Engineer: The target is a SPOR domain-containing protein from Geobacteraceae.

Target sequence: MTACGDGDGSANLPGTQRQYEWVALEQLLLPTPLPENGKYAILVGEFAVVEGANNLHLQVTALGLLSSIIPVVDKDGQHSFFVSAGSFESLDEAREHRLPISRDLRINDPLSIILLPPEN

Starting minibinder sequence: SYSERAEILAKVIRKYGKKGEKGRKKALKEALSKGIPPEIAEEFAEKVEKRPKNNPLSDRQAFLRAYNFLLLNQ

A model of the two together, with the target as the first chain:
Amino acid sequence: MTACGDGDGSANLPGTQRQYEWVALEQLLLPTPLPENGKYAILVGEFAVVEGANNLHLQVTALGLLSSIIPVVDKDGQHSFFVSAGSFESLDEAREHRLPISRDLRINDPLSIILLPPEN
Amino acid sequence: SYSERAEILAKVIRKYGKKGEKGRKKALKEALSKGIPPEIAEEFAEKVEKRPKNNPLSDRQAFLRAYNFLLLNQ
């Protein structure tokens, strides 16, 4: 058998594709009707690799907000890492925080609201 | 449905964003041609015009922005 070292360039690292529980983008959409115990967050960034998300994640936590780096896969199979800010109990609460968060992070684009995936 | 309309609008955001009033006019025309109701298309075109020039959107970000717009402005 010759498959000992996989030289095919898949990075080989446990921390790449297999370490993350990838979330389908559709799972982050605001459903109709909204779930009874849903948690909502503001999407503040997206990065191609997890290392790119770390700085923004820390900036969000420095503001005193909960933050997650969410591994996401879209319908075309593209992978990225979302950075969320906050964990709000209602859509209205999340809406109220969009402008303050965008101001504090100096983000000029309108921020999207996502449904946080349930904790394991 | 919201997802189908969001895909249409997301393509418009990516194609005509950063083009100012000219981009707003093109975004409105395309949204109307794809069956978006006029009052929704007008609001959408206004938001496309305000998009910052140096902040490119990914397919996912454009889709989420369009989806939020449709759901929250209904």

Analyst: All structures and binding changes here are computed predictions, not experimental observations.

Engineer: The first mutant combines P52L and N68Q. The binder's P52, in a loop, touches the target's N108 and D109. N68, in helix 4, meets S112 and hydrogen-bonds to the I113 backbone. Does this mutant stick better?

Analyst: No, predicted binding is worse than for the starting design, which remains the baseline. The mutant cannot be placed reliably on the target. Glutamine may be too long for that backbone bond, but P52L could also contribute.

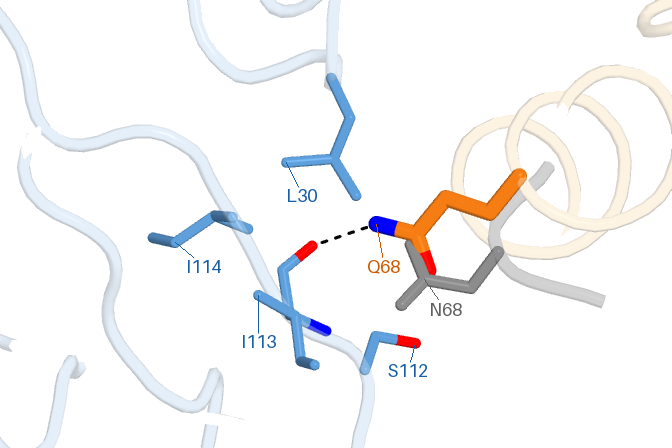
N68Q near the target's L30, S112, I113 and I114, with the old side chain gray, the new one orange and target residues blue. Dashes in these pictures mark polar contacts in a single prediction; the text counts only contacts that most of the models share.

Engineer: The binder's R60, in helix 4, forms salt bridges with the target's E46 and D74 and lies against L25 and F82. Does R60E strengthen or weaken binding?

Analyst: It is predicted to weaken it greatly, so it is dropped. No dependable binding arrangement emerges. Placing a negative charge beside acidic residues probably turns attraction into repulsion.

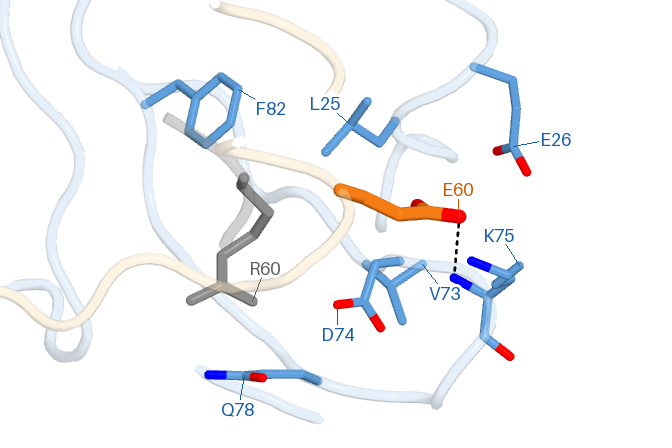
R60E with the target's L25, D74, K75 and F82.

Engineer: Next, R60T removes that arginine, while L64N replaces a helix 4 leucine touching the target's L25, F82 and I114. Does this hold on more tightly?

Analyst: Seemingly not; its predicted grip loosens sharply, and the baseline stands. Its placement is uncertain. Threonine is probably too short to reach the acids, and polar asparagine suits a hydrophobic patch poorly, though their effects cannot be separated.

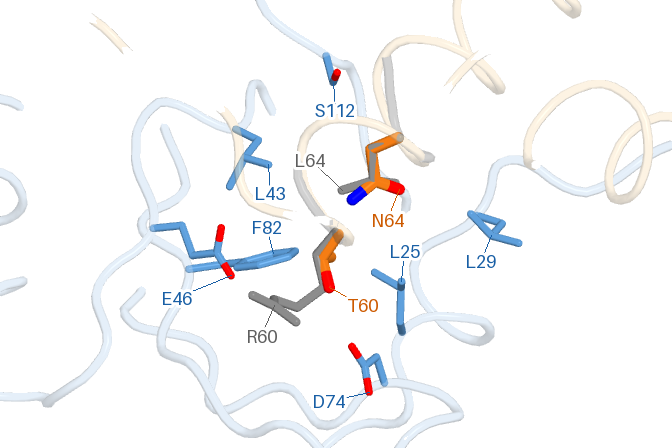
R60T and L64N, laid onto the earlier design's pose, with the target's L25, E46, D74 and F82.

Engineer: R60Y changes the same arginine, paired with Y67V. The binder's Y67, in helix 4, rests on the target's L29 and L30 and hydrogen-bonds to the L30 backbone. Does binding go down?

Analyst: Yes, predicted binding falls a long way, and neither mutation is kept. Again there is no trustworthy pose. Tyrosine lacks arginine's charge, and valine lacks tyrosine's reach and hydroxyl; either could matter.

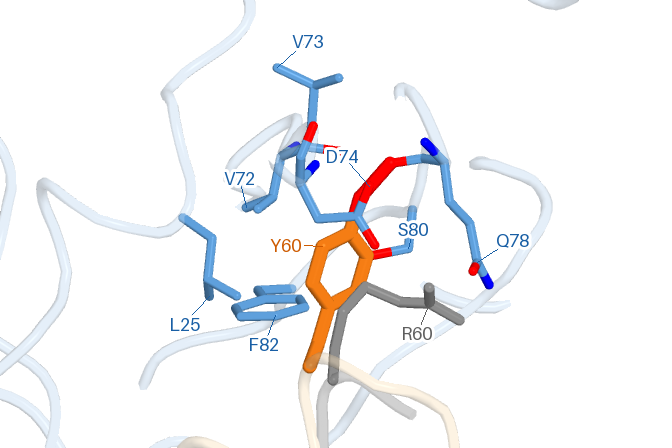
R60Y with the target's L25, D74, S80 and F82.

Engineer: P52Q alone replaces the loop proline beside the target's N108 and D109. Does the binder still hold on as well?

Analyst: Yes, about as well in the prediction, so the baseline stays. Q52 makes no lasting target contact, suggesting the proline's contacts are dispensable. That casts suspicion on N68Q in the first mutant, although leucine at 52 may behave differently.

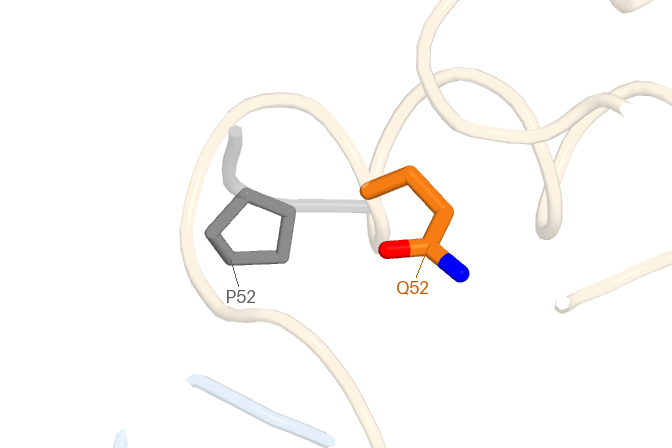
P52Q, with the old binder laid onto the new pose and no target residue close enough to draw.

Engineer: Now R60H with R65W. R60 pairs with the target's E46 and D74, while R65, also in helix 4, forms a salt bridge with D109. Weaker or stronger?

Analyst: Neither, by prediction, and the baseline is unchanged. H60 hydrogen-bonds to both E46 and D74, and W65 leans on the target's P110. The binder's R51 takes over the D109 salt bridge, while its Q61 leaves E46. Histidine may be tolerated because it still engages both acids.

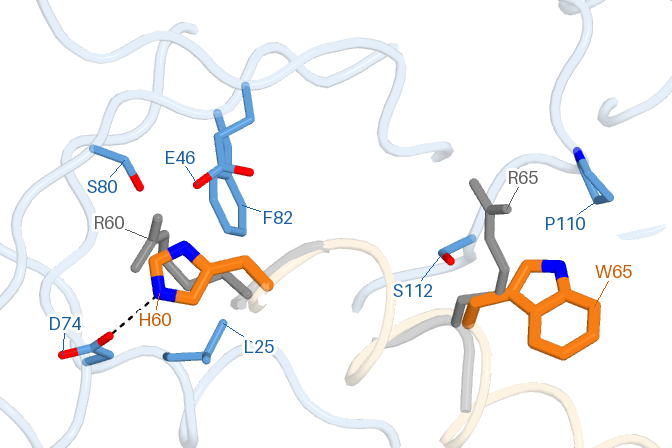
R60H and R65W with the target's E46, D74, F82 and P110.

Engineer: Q61R changes a helix 4 residue touching the target's E46, and R65Q replaces the arginine paired with D109. Does this mutant stick better?

Analyst: Yes, predicted binding improves, making this the baseline. R61 still touches E46, and Q65 hydrogen-bonds to D109 and the P110 backbone. The binder's R51 again pairs with D109, while P52 loses touch with it. Glutamine may add a backbone bond while R51 supplies the charge, but neither mutation can take sole credit.

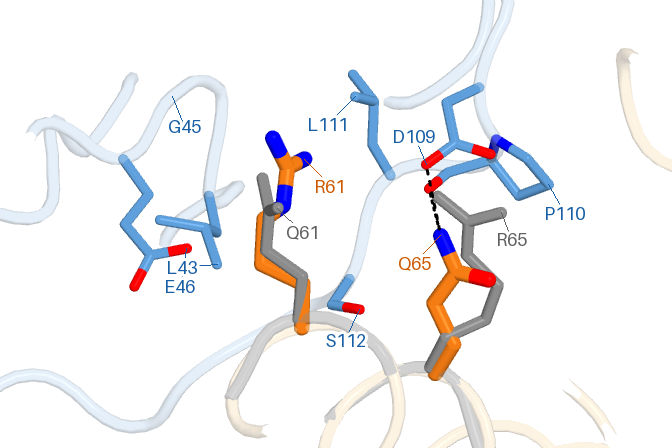
Q61R and R65Q with the target's L43, E46, D109 and P110.

Engineer: Y67H replaces the tyrosine that covers the target's L29 and L30 and bonds to the L30 backbone. Does it strengthen or weaken binding?

Analyst: Neither; predicted binding is similar, so tyrosine stays. H67 touches both leucines without the hydrogen bond, and the binder's R61 gains a salt bridge to D109. Ring contact may be enough here, or the new bridge may compensate.

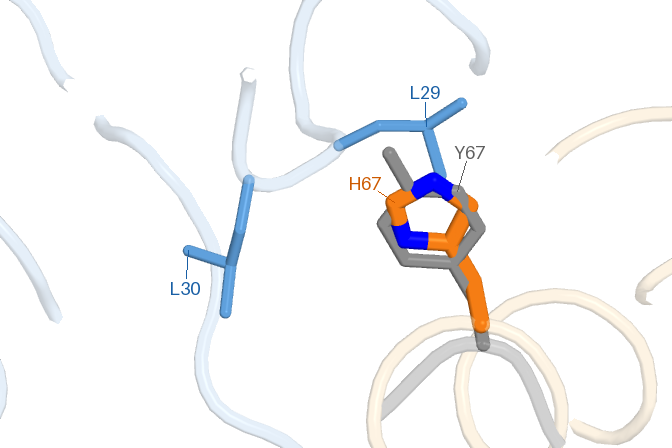
Y67H with the target's L29 and L30.

Engineer: Next come R61L and L71Y, both in helix 4. R61 touches the target's E46, and L71 touches L30. Is the hold tighter?

Analyst: Seemingly yes; the prediction improves, and both enter the baseline. L61 reaches the target's L43 as well as E46. Y71 spans L30 and P31 and hydrogen-bonds to the P31 backbone. Added hydrophobic contact and that bond plausibly help, though the two mutations share the result.

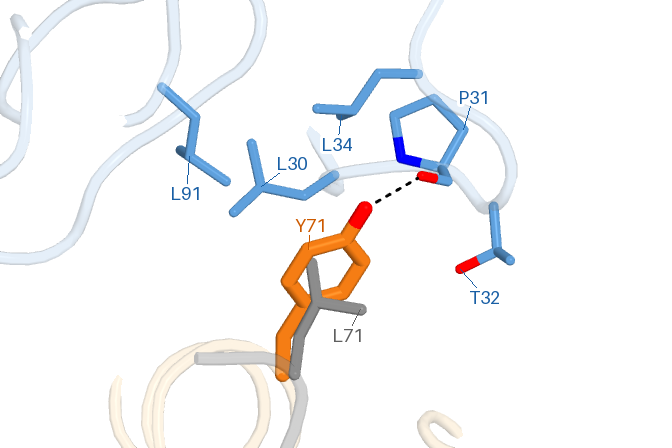
L71Y with the target's L30, P31, T32, L34 and L91.

Engineer: N55L changes a loop residue that only grazes the target's D109, and Y71L removes the tyrosine bonded to P31. Does binding go down?

Analyst: Yes, it is predicted to, so the baseline stays. L55 has no steady partner, and L71 touches only L30. The binder's Q65 loses its P110 bond, and its D59 comes near the target's like-charged D76. This supports a role for tyrosine at 71 without isolating it.

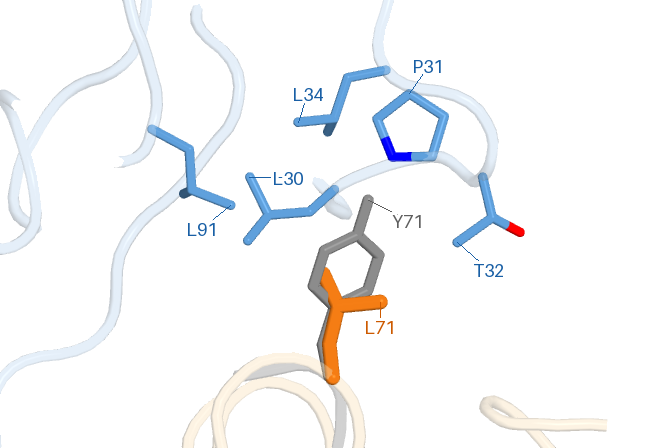
Y71L with the target's L30, P31, T32, L34 and L91.

Engineer: Q65M replaces the glutamine bonded to the target's D109 and P110, and Y71G replaces the tyrosine on L30 and P31. Does the binder hold on as well?

Analyst: No, its predicted hold is far weaker, and both are discarded. M65 merely touches P110, and G71 loses contact. The binder's Y67 also lets go of L30, and L72 of the target's R95. Methionine cannot replace those hydrogen bonds, and glycine may loosen the helix as well as removing the ring.

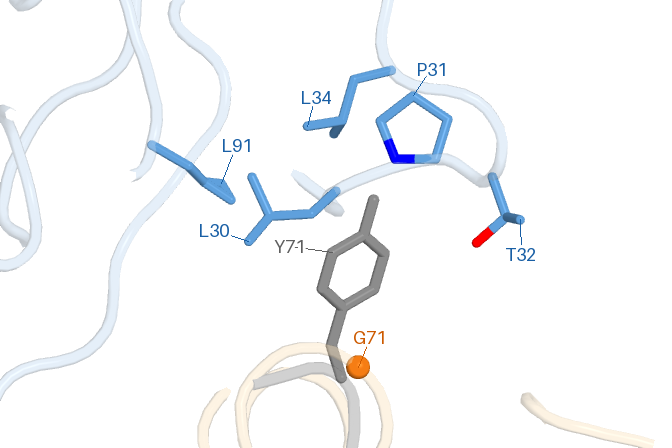
Y71G with the target's L30, P31, T32, L34 and L91.

Engineer: K18G changes a binder loop residue with no steady target contact. Weaker or stronger?

Analyst: Stronger, in the prediction, and it joins the baseline. G18 makes no contact either. The binder's E7 gains a salt bridge with the target's K75, while D59 sits near D76, an unfavorable pairing. Glycine might let the loop settle differently, but the contacts do not clearly explain the gain.

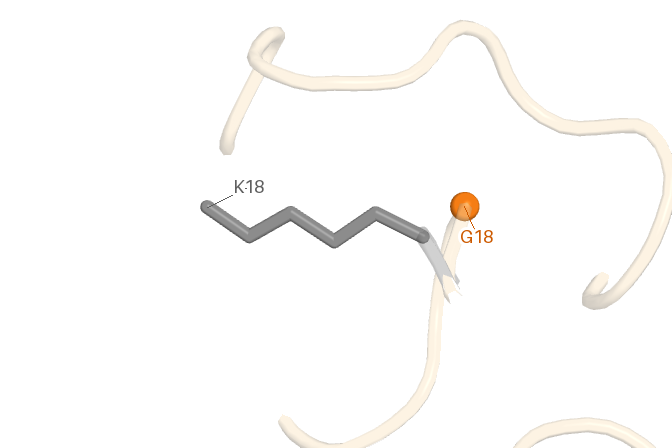
K18G, with no target residue close enough to draw.

Engineer: N55S changes the asparagine brushing the target's D109, and L72F changes a helix 4 leucine against L91 and R95. Does this stick better?

Analyst: No, predicted binding stays roughly where it is, and neither is kept. S55 hydrogen-bonds to D109, and F72 adds the target's L30 and I113. However, the E7 bridge to K75 and the Q65 bond to D109 disappear, so gains and losses may cancel.

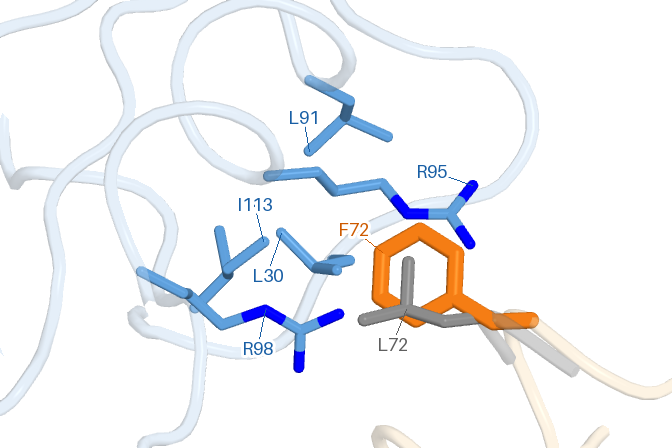
L72F with the target's L30, L91, R95, R98 and I113.

Engineer: L72F, at the same site by L91 and R95, now comes with K47I, in helix 3, where the lysine has no regular target contact. Does that strengthen or weaken binding?

Analyst: Neither, by prediction, so the baseline holds. I47 stays clear of the target. F72 touches L30, R95 and I113 but not L91, and the binder's N55 replaces Q65 in bonding to D109. Contacts seem mainly to be traded.

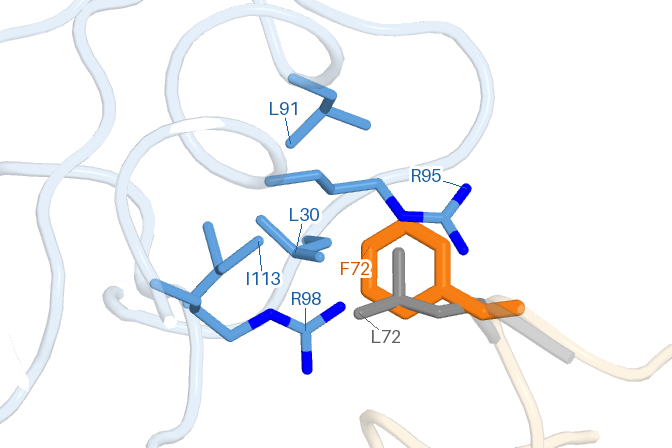
L72F, from the mutant carrying K47I, with the target's L30, L91, R95 and I113.

Engineer: R14K changes a helix 1 arginine with no steady target contact, alongside N55S at the edge of D109. Is the grip tighter?

Analyst: Seemingly not; the predicted grip is similar, and the baseline remains. K14 finds no partner, and S55 bonds to D109 as Q65 releases it. Binder positions 55 and 65 may compete for that aspartate.

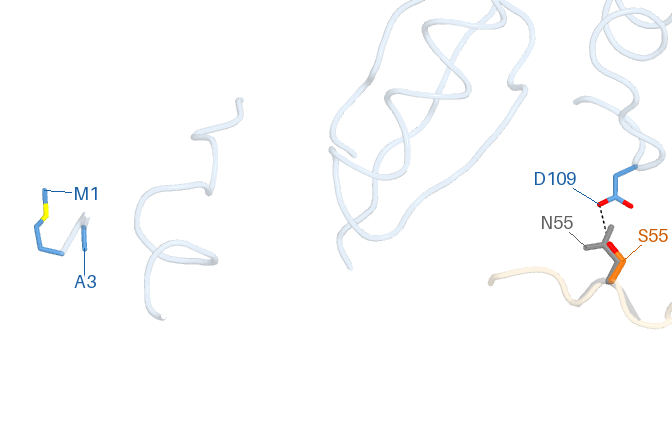
N55S with the target's M1, A3 and D109.

Engineer: L57M changes a loop leucine that scarcely reaches the target's D109, and F63L replaces a helix 4 ring lying on L29. Does binding go down?

Analyst: Yes, predicted binding declines, so both are dropped. M57 has no lasting contact, while L63 still touches L29. The binder's L64 gains L29, N68 gains contact with I113, and N55 takes over D109 from Q65. But L61 loses L43, and Y67 loses its backbone bond. The smaller residue at 63 may shift the helix, though L57M could contribute.

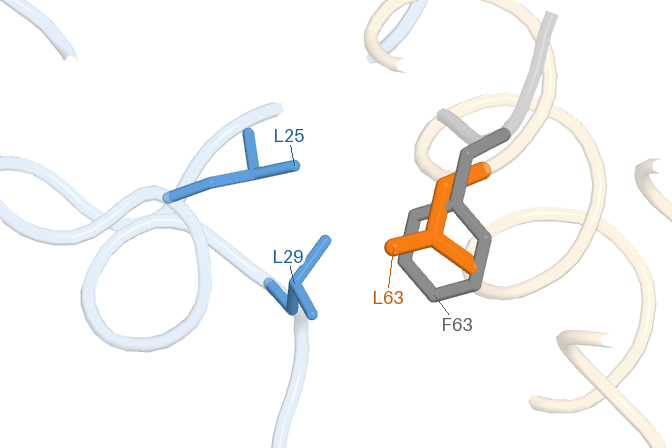
F63L with the target's L25 and L29.

Engineer: What about L72F alone, replacing the leucine against the target's L91 and R95? Does it hold on as well?

Analyst: Yes, just as well in the prediction, and leucine stays. F72 keeps both partners and adds L30 and I113. The site apparently accommodates a ring without rewarding the extra contact.

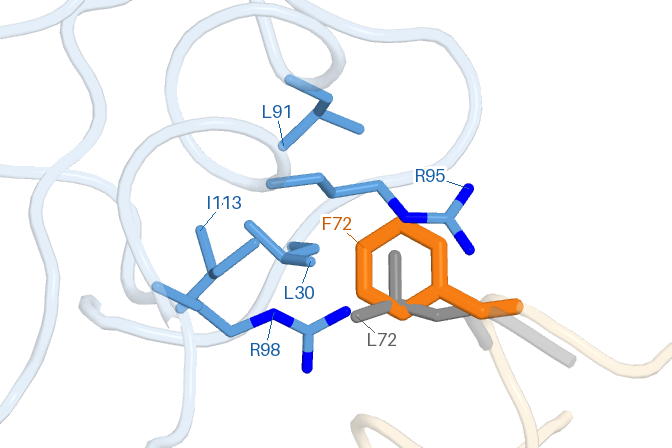
L72F alone with the target's L30, L91, R95, R98 and I113.

Engineer: Which design is best overall?

Analyst: The baseline carrying K18G, Q61L, R65Q and L71Y. It is predicted to bind far better than the start, with a confidently modelled interface.

Final sequence: SYSERAEILAKVIRKYGGKGEKGRKKALKEALSKGIPPEIAEEFAEKVEKRPKNNPLSDRLAFLQAYNFLYLNQ

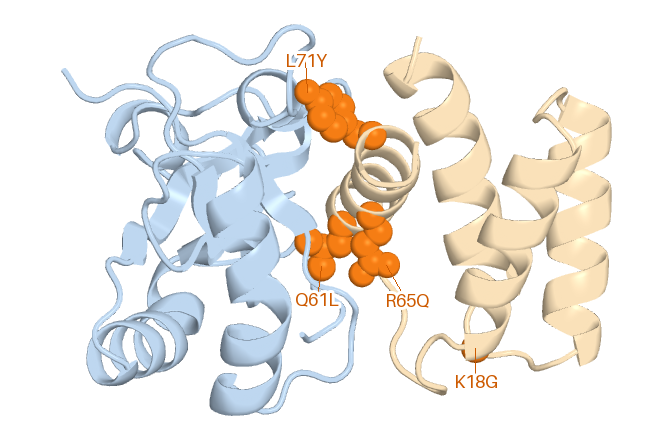
The final complex, with the target pale blue, the binder pale orange and side chains differing from the start as orange spheres.

Engineer: What does this target want from a binder?

Analyst: The predictions favor an interface carried by helix 4. Binder position 60 should engage the target's E46 and D74, as arginine does and histidine can in one combination. Hydrophobic residues at 61, 63 and 64 cover the target's L43, L29, L25, F82 and I114. Rings suit 67 and 71, with tyrosines bonding to the L30 and P31 backbone. Asparagine at 68 reaches the I113 backbone, and glutamine at 65 bonds to P110 and to D109, which the binder's R51 also engages. Leucine or phenylalanine serves at 72, and glycine is favored at 18 for unclear reasons.

The predictions argue most clearly against a negative charge at 60. Paired mutations also caution against threonine or tyrosine there, a polar residue at 64, a longer one at 68, valine at 67, and smaller side chains at 63 or 71.